The target is a CheW-like domain-containing protein from Spirochaetota, possibly just one domain of it.

Target sequence: MENSEIIDSLKSNQSSPPEDVNVKTGEKFVIVLIGEKKFALPELIVQEIIIENEIHYLPFTPHYIRGLINRQGEPYSVVDLQILFSNQMLEAKKFVILRNSVDKMSFIISDILKIVFINSNDIHFIKDQNDKDAYFHSSITHENDEIPVVDVQKIVIRIQDDLE

The binder is an 81-residue minibinder, starting from: GYESVTAGNLTFRVRVRNERHRRKAELLKELAKDIANLSMLVIPVIAKYLDLGPNASPEDREAARWVIRQFLNDDDEDDDD

Predicted complex (target, then binder):
């Protein structure tokens, strides 16, 4: 939440006084590279990006769980989205740490590309009636690219189902 | 025998084969009371280790012992009995 609804006595349009005339509704996204493909994450669920050389193997987990990484003494799970999307393990050393409102969870990524504000008109919601879009509820248009937005809640549900 | 560990809205089966397993199961129950500070994977991994025991591969057993040391602070090696 940009400046959170707590202070949002603003309730929207006073997002940044004295703002420029073209303020529009929209959201910020972190665009990352996973392998050669771009994906977007809502900036609100991203805590930070870290570099880590060691993933501690974790047994009895689904194959797309690479294990745990250490973030300042706290272990975070590593979800390999490339395995989920294309069944190919990603070799990389960068990780998106998700905010604890999701879980102590991270995504291994190839690189962070940029953080962008996307106007609501450029956010396209997907009616997911087929399996190919199981992990995406929207996409964004940015610089003539259409970039899928990862639905992190669906990732969490998949993990829960596989853990039984 | 078997005991249950509840973490959030999920319940996991834990097999208790000896007193060391009982100690680990009790520590796991205490850890499960504070699940908001843990990855959702920790409780299930430890519970599965206690369920499978000698039926898990040597690599899986060694990795699970690492998890137990980190989260239960229990250094006792578990011989299967």
């Amino acid at each position: 939440m940009e400046n959170s609804e707590i202070i949002d006595s603003l309730k929207s349009n006073q997002s940044s006084p004295p703002e420029d005339v073209n303020v529009k509704t929209g959201e910020k996204f972190v665009i990352v590279l996973i392998g050669e493909k771009k994906f977007a994450l809502p900036e609100l669920i991203v805590q930070e990006i870290i570099i880590e050389n060691e993933i501690h193997y974790l047994p009895f987990t689904p194959h797309y769980i690479r294990g745990l990484i250490n973030r300042q003494g706290e272990p975070y799970s590593v979800v390999d989205l490339q395995i989920l999307f294309s069944n190919q393990m990603l070799e990389a050393k960068k990780f998106v740490i998700l905010r604890n409102s999701v879980d102590k969870m991270s995504f291994i990524i190839s690189d962070i590309l940029k953080i962008v504000f996307i106007n609501s008109n450029d956010i396209h919601f997907i009616k997911d009636q087929n399996d190919k879009d199981a992990y995406f509820h929207s996409s964004i248009t940015h610089e003539n690219d259409e970039i899928p937005v990862v639905d992190v809640q669906k990732i969490v549900i998949r993990i829960q189902d596989d853990l039984e | 025998g078997y005991e249950s560990v509840t973490a959030g809205n999920l319940t996991f089966r834990v097999r208790v084969r000896n007193e060391r397993h009982r100690r680990k199961a009790e520590l796991l129950k205490e850890l499960a009371k504070d699940i908001a500070n843990l990855s959702m994977l920790v409780i299930p991994v430890i519970a599965k280790y206690l369920d499978l025991g000698p039926n898990a591969s040597p690599e899986d057993r060694e990795a699970a012992r690492w998890v137990i040391r980190q989260f239960l602070n229990d250094d006792d090696e578990d011989d299967d009995d």

The site spans a target loop from His56 to Phe60, strand residues Leu68 and Pro75, a loop around Asp103, and a helix bearing Val156, Ile159 and Leu163. Every structure and outcome here is computed by prediction, with nothing measured in a lab.

## Design 1: Positions 60 and 67

Problem: In the binder's third helix, Asp60 hydrogen-bonds to target Tyr57 and rests against Pro59 and Phe60, while Val67 grazes target Leu58. What does D60V/V67M do?

Solution: It is predicted to weaken binding, and no reliable pose emerges. Valine cannot make aspartate's side-chain hydrogen bond, but either change could be responsible.

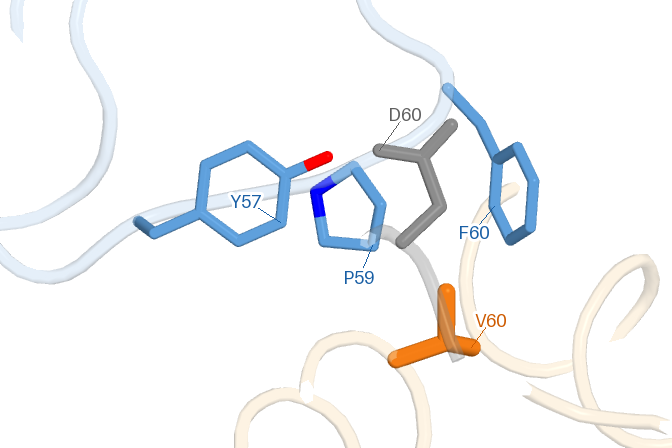
D60V beside target Tyr57, Pro59 and Phe60, with the old side chain gray, the new one orange and target residues blue. Throughout, dashed lines are the polar contacts of just the one model drawn; the text counts only contacts that most of the models share.

## Design 2: Positions 37 and 52

Problem: In the binder's second helix, Asn37 brushes target Lys104 and Leu52 lies against target Phe60. Does N37S/L52F help?

Solution: Predicted binding weakens. Without a trustworthy pose, the smaller serine and bulkier phenylalanine cannot be judged separately.

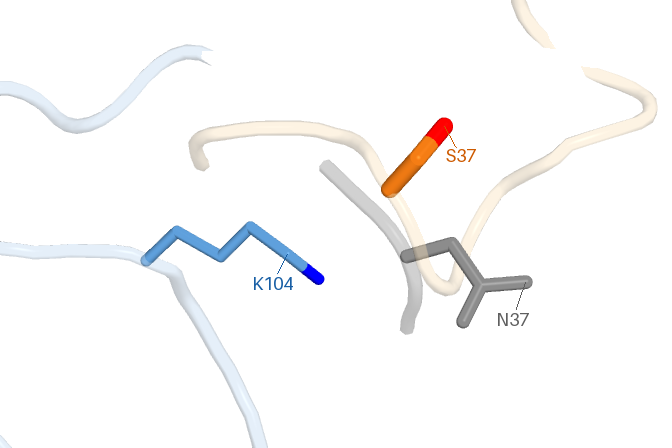
N37S near target Lys104.

## Design 3: Positions 24 and 44

Problem: Binder Lys24, in the first helix, has no lasting target contact; Pro44, in the second, meets target Leu163. What about K24R/P44Y?

Solution: The pair is predicted to strengthen binding and becomes the current lead. Tyr44 keeps Leu163, reaches target Phe60 and Thr61, and hydrogen-bonds to Phe60's backbone. Binder Leu10 gains target Gln160 and Leu163, though Met40 and Leu41 shed some contacts. Arg24 stays clear of the target, so tyrosine's reach is the likelier cause, though untested alone.

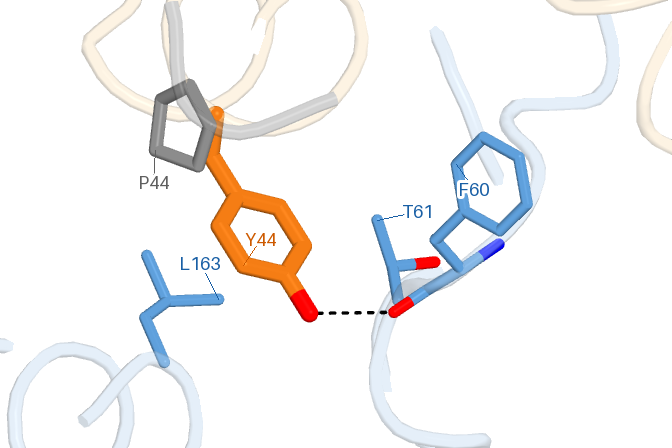
P44Y among target Phe60, Thr61 and Leu163.

## Design 4: Position 16

Problem: Binder Val16 sits in a strand, making no consistent target contact. Can V16I matter?

Solution: Stronger binding is predicted, making this the current lead. Ile16 also stays off the target, but binder Leu41 regains target Leu58. The extra methyl group may adjust the binder's own packing.

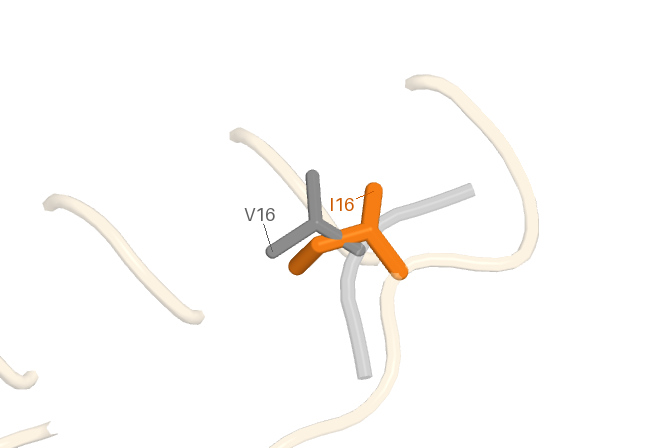
V16I, with no target residue close enough to draw.

## Design 5: Position 41

Problem: Binder Leu41, in the second helix, touches target Leu58, Ile65, Ser77 and Leu163. How does L41I fare?

Solution: Predicted binding is essentially unchanged, so the current lead stays. Ile41 keeps only Ser77 and Leu163, while binder Val42 picks up target Leu68, perhaps compensating.

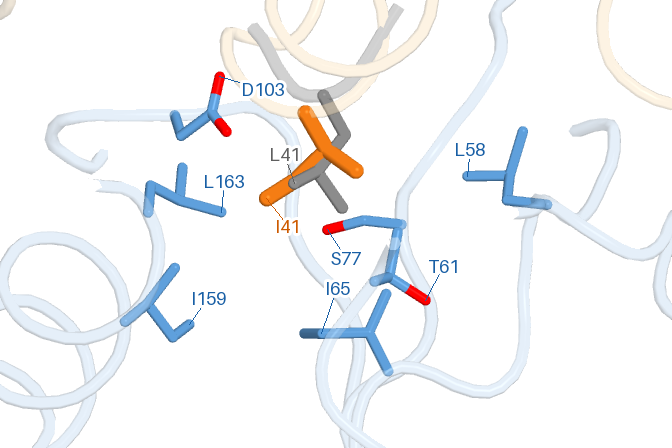
L41I amid target residues including Leu58, Ile65, Ser77 and Leu163.

## Design 6: Positions 10 and 49

Problem: Binder strand residue Leu10 contacts target Gln160, Leu163 and Glu164, and Tyr49 skims target Phe60. What follows from L10F/Y49R?

Solution: Binding is predicted to weaken greatly, with no dependable pose. A ring might crowd the target helix, or arginine might suit the nonpolar Phe60 poorly.

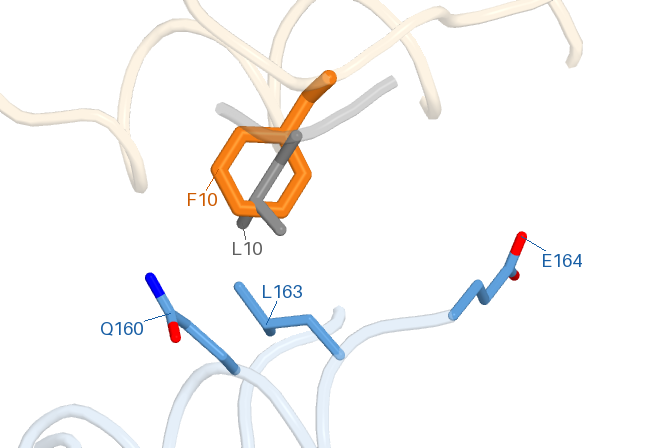
L10F beside target Gln160, Leu163 and Glu164.

## Design 7: Positions 9 and 49

Problem: Binder loop residue Asn9 has no regular target partner, and Tyr49 only brushes target Phe60. Is N9S/Y49W an improvement?

Solution: The prediction is much weaker binding. Yet Trp49 settles against Phe60, binder Met40 and Val42 gain contacts, and Ser9 remains off the target. The contacts do not explain the loss.

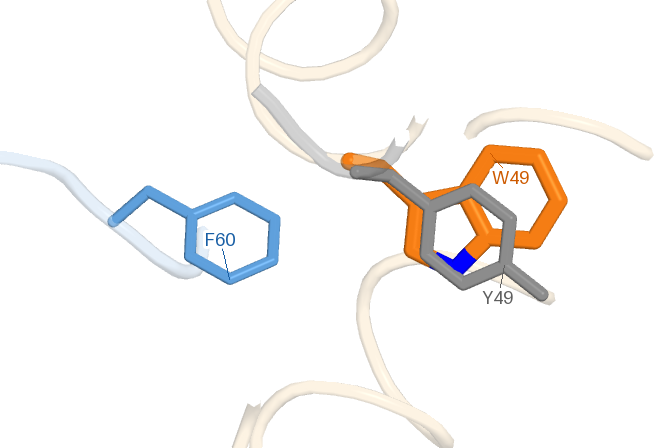
Y49W next to target Phe60.

## Design 8: Positions 9 and 60

Problem: Binder Asn9 lies off the interface, while Asp60 engages target Tyr57, Pro59 and Phe60. What happens with N9G/D60V?

Solution: Predicted binding weakens sharply. Val60 retains Pro59 and Phe60 without the Tyr57 hydrogen bond. Despite gains elsewhere, binder Leu41 loses target Leu58 and Ser77, and Tyr44 loses target Thr61. Glycine may loosen the binder's loop, but the changes are confounded.

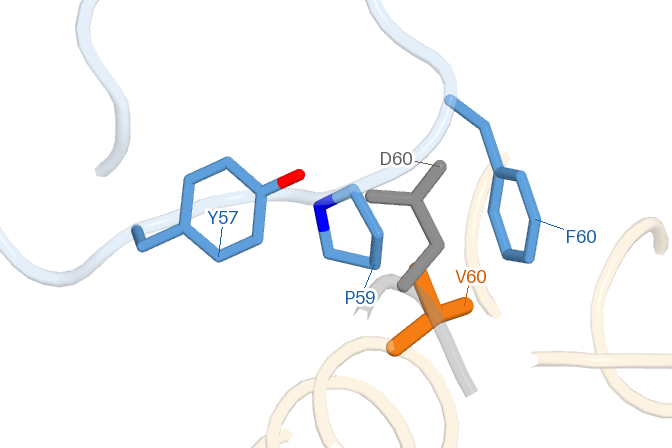
D60V against target Tyr57, Pro59 and Phe60.

## Design 9: Position 37

Problem: Binder Asn37 lightly touches target Glu74, Pro75 and Lys104. What does N37I bring?

Solution: This change is predicted to strengthen binding and gives the current lead. Ile37 nestles against target Asp103, Val156 and Ile159, and a backbone hydrogen bond links it to Asp103, replacing bonds from binder Ser39 and Met40. Binder Leu38 gains target Pro75 and Lys104. Isoleucine probably covers the helix's nonpolar patch as asparagine could not.

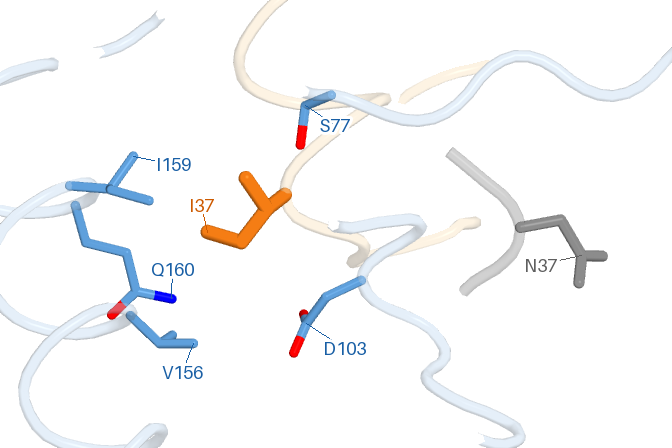
N37I near target Asp103, Val156 and Ile159, with the old binder laid onto the new pose.

## Design 10: Positions 38 and 56

Problem: Binder Leu38 lies on target Pro75 and Lys104 and bonds backbone to backbone with Asp103; loop residue Ala56 touches target Phe60. How about L38E/A56D?

Solution: Weaker binding is predicted. Glu38 only grazes Pro75 and Lys104, Asp56 leaves Phe60, and binder Tyr44 loses its hydrogen bond. Carboxylates likely make poor substitutes in these nonpolar contacts, even with a lysine nearby.

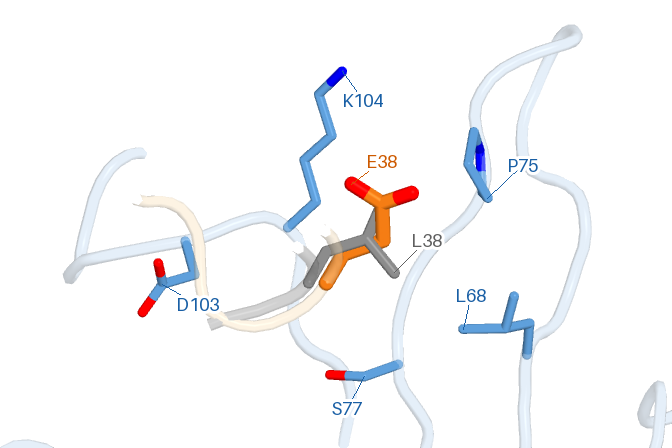
L38E near target Pro75, Asp103 and Lys104.

## Design 11: Positions 9 and 12

Problem: Binder Asn9 now skims target Gln160, and strand residue Phe12 skims target Leu163. Does N9H/F12S make a difference?

Solution: The pair is predicted to weaken binding. Neither new residue holds a target contact, binder Leu10 loses target Gln160, and Tyr44 loses its hydrogen bond. Phe12 may support the binder's fold, though Asn9 could matter too.

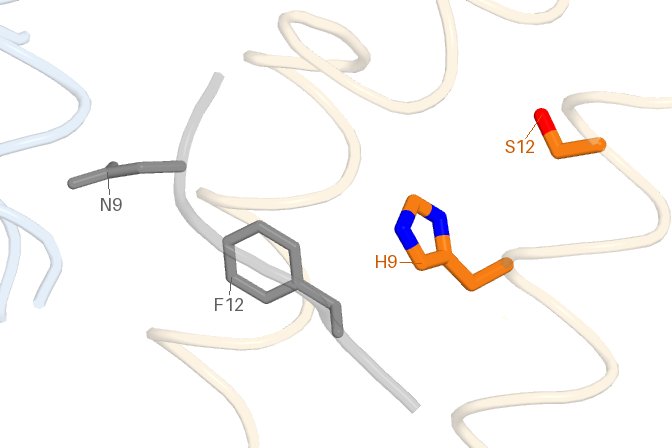
N9H/F12S with the old binder laid onto the new pose and no target residue close enough to draw.

## Design 12: Positions 13 and 36

Problem: Binder strand residue Arg13 has no stable target contact, and loop residue Ala36 rests on target Asp103. Where does R13P/A36G take us?

Solution: Predicted binding strengthens, and this becomes the current lead. Pro13 stays off the target, Gly36 just brushes target Val102 and Asp103, and binder Ile37 adds target Met105. Glycine may let Ile37 settle further in, although proline could also contribute.

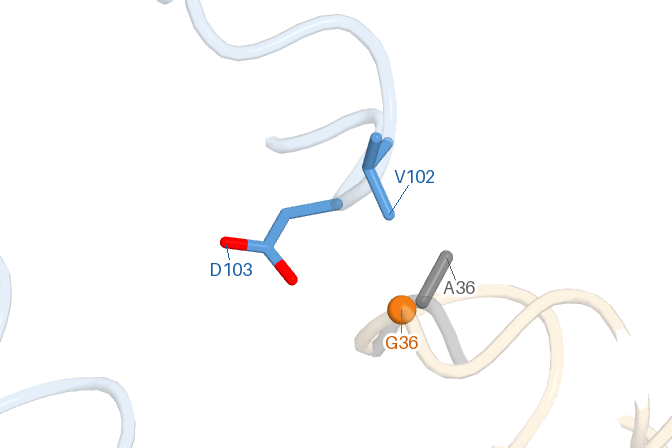
A36G beside target Val102 and Asp103.

## Design 13: Positions 40 and 41

Problem: Binder Met40 grazes target Gln160 and Leu163, while Leu41 sits against target Ile65 and Leu163. What is the effect of M40F/L41N?

Solution: Far weaker binding is predicted, and the pose is uncertain. Polar asparagine plausibly suits these hydrophobic neighbors badly, but phenylalanine's bulk may share the blame.

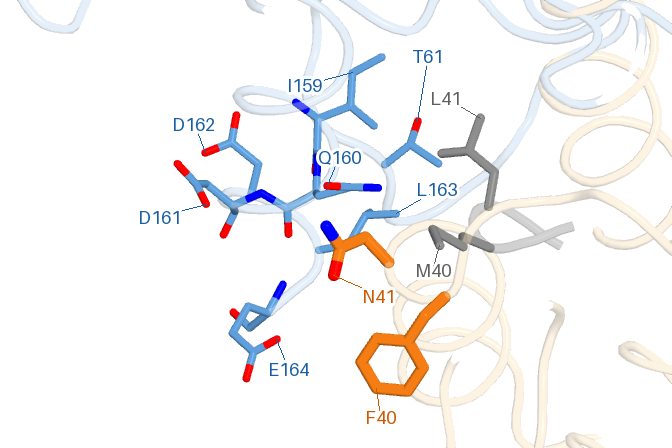
M40F/L41N near target Ile159, Gln160 and Leu163, with the variant laid onto the earlier design's pose.

## Design 14: Positions 10 and 71

Problem: Binder Leu10 touches target Gln160 and Glu164; Phe71, in the third helix, covers target Leu68 and Pro75. How does L10Q/F71L compare?

Solution: It is predicted to weaken binding. Gln10 trades its packing for a hydrogen bond to Gln160's backbone, and Leu71 keeps only Pro75. The new bond apparently cannot repay the lost packing.

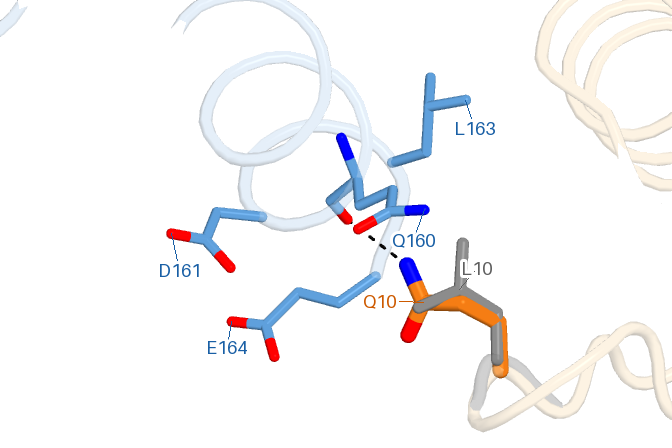
L10Q near target Gln160, Leu163 and Glu164.

## Design 15: Position 60

Problem: Binder Asp60 still hydrogen-bonds to target Tyr57 and contacts Pro59 and Phe60. What does D60V do alone?

Solution: Predicted binding stays about level, and the current lead stands. Val60 keeps Pro59 and Phe60, and binder Glu59 now touches target Tyr57 as other contacts shuffle. The hydrogen bond seems dispensable here. That casts suspicion on V67M and N9G in the earlier pairs, although those had different backgrounds.

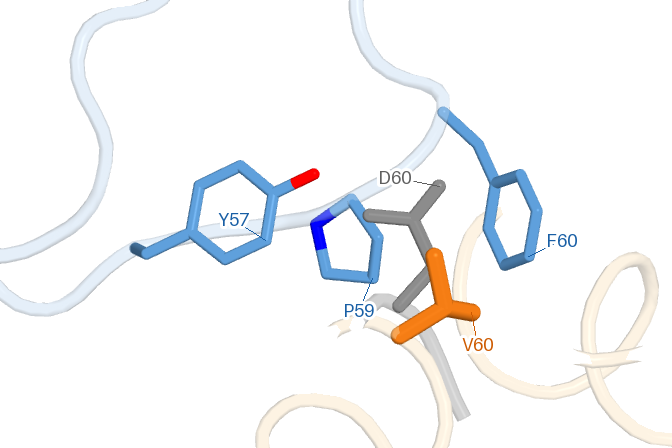
D60V with target Tyr57, Pro59 and Phe60.

## What the target wants

The best overall is design 12, carrying R13P/V16I/K24R/A36G/N37I/P44Y. It has a confidently modelled interface and is predicted to bind far more strongly than the start.

Final sequence: GYESVTAGNLTFPVRIRNERHRRRAELLKELAKDIGILSMLVIYVIAKYLDLGPNASPEDREAARWVIRQFLNDDDEDDDD

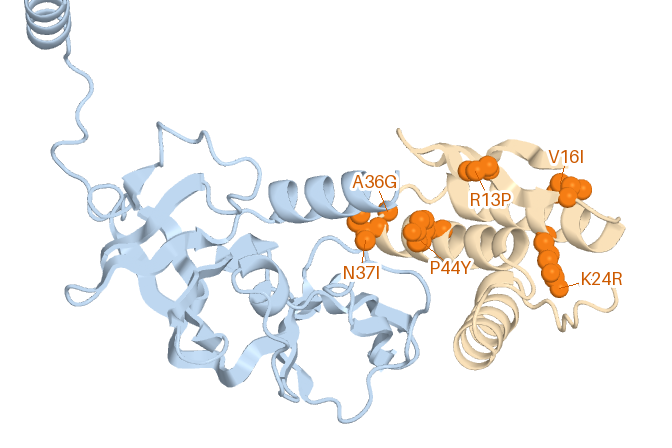
The final complex, with the target pale blue, the binder pale orange and side chains that differ from the start as orange spheres.

The predictions favor broad nonpolar coverage supported by hydrogen bonds involving the backbone. They favor isoleucine at binder position 37 for target Met105, Val156 and Ile159, leucine at 38 for target Pro75, and leucine or isoleucine at 41 for target Leu163. Binder Tyr44 bridges target Leu163 and Phe60, whose loop is also held by binder Val45, Lys48, Leu52, Ala56, Ala63 and either aspartate or valine at 60. Binder Trp66 and Phe71 cover target Leu68, while Leu10 meets the target helix. Away from the interface, Ile16 is favored.

The predictions discourage polar or charged replacements at binder positions 10, 38, 41 and 56, shrinking Phe12 or Phe71, and replacing Asn9 or Tyr49. These cautions are tentative, since each rests on paired changes.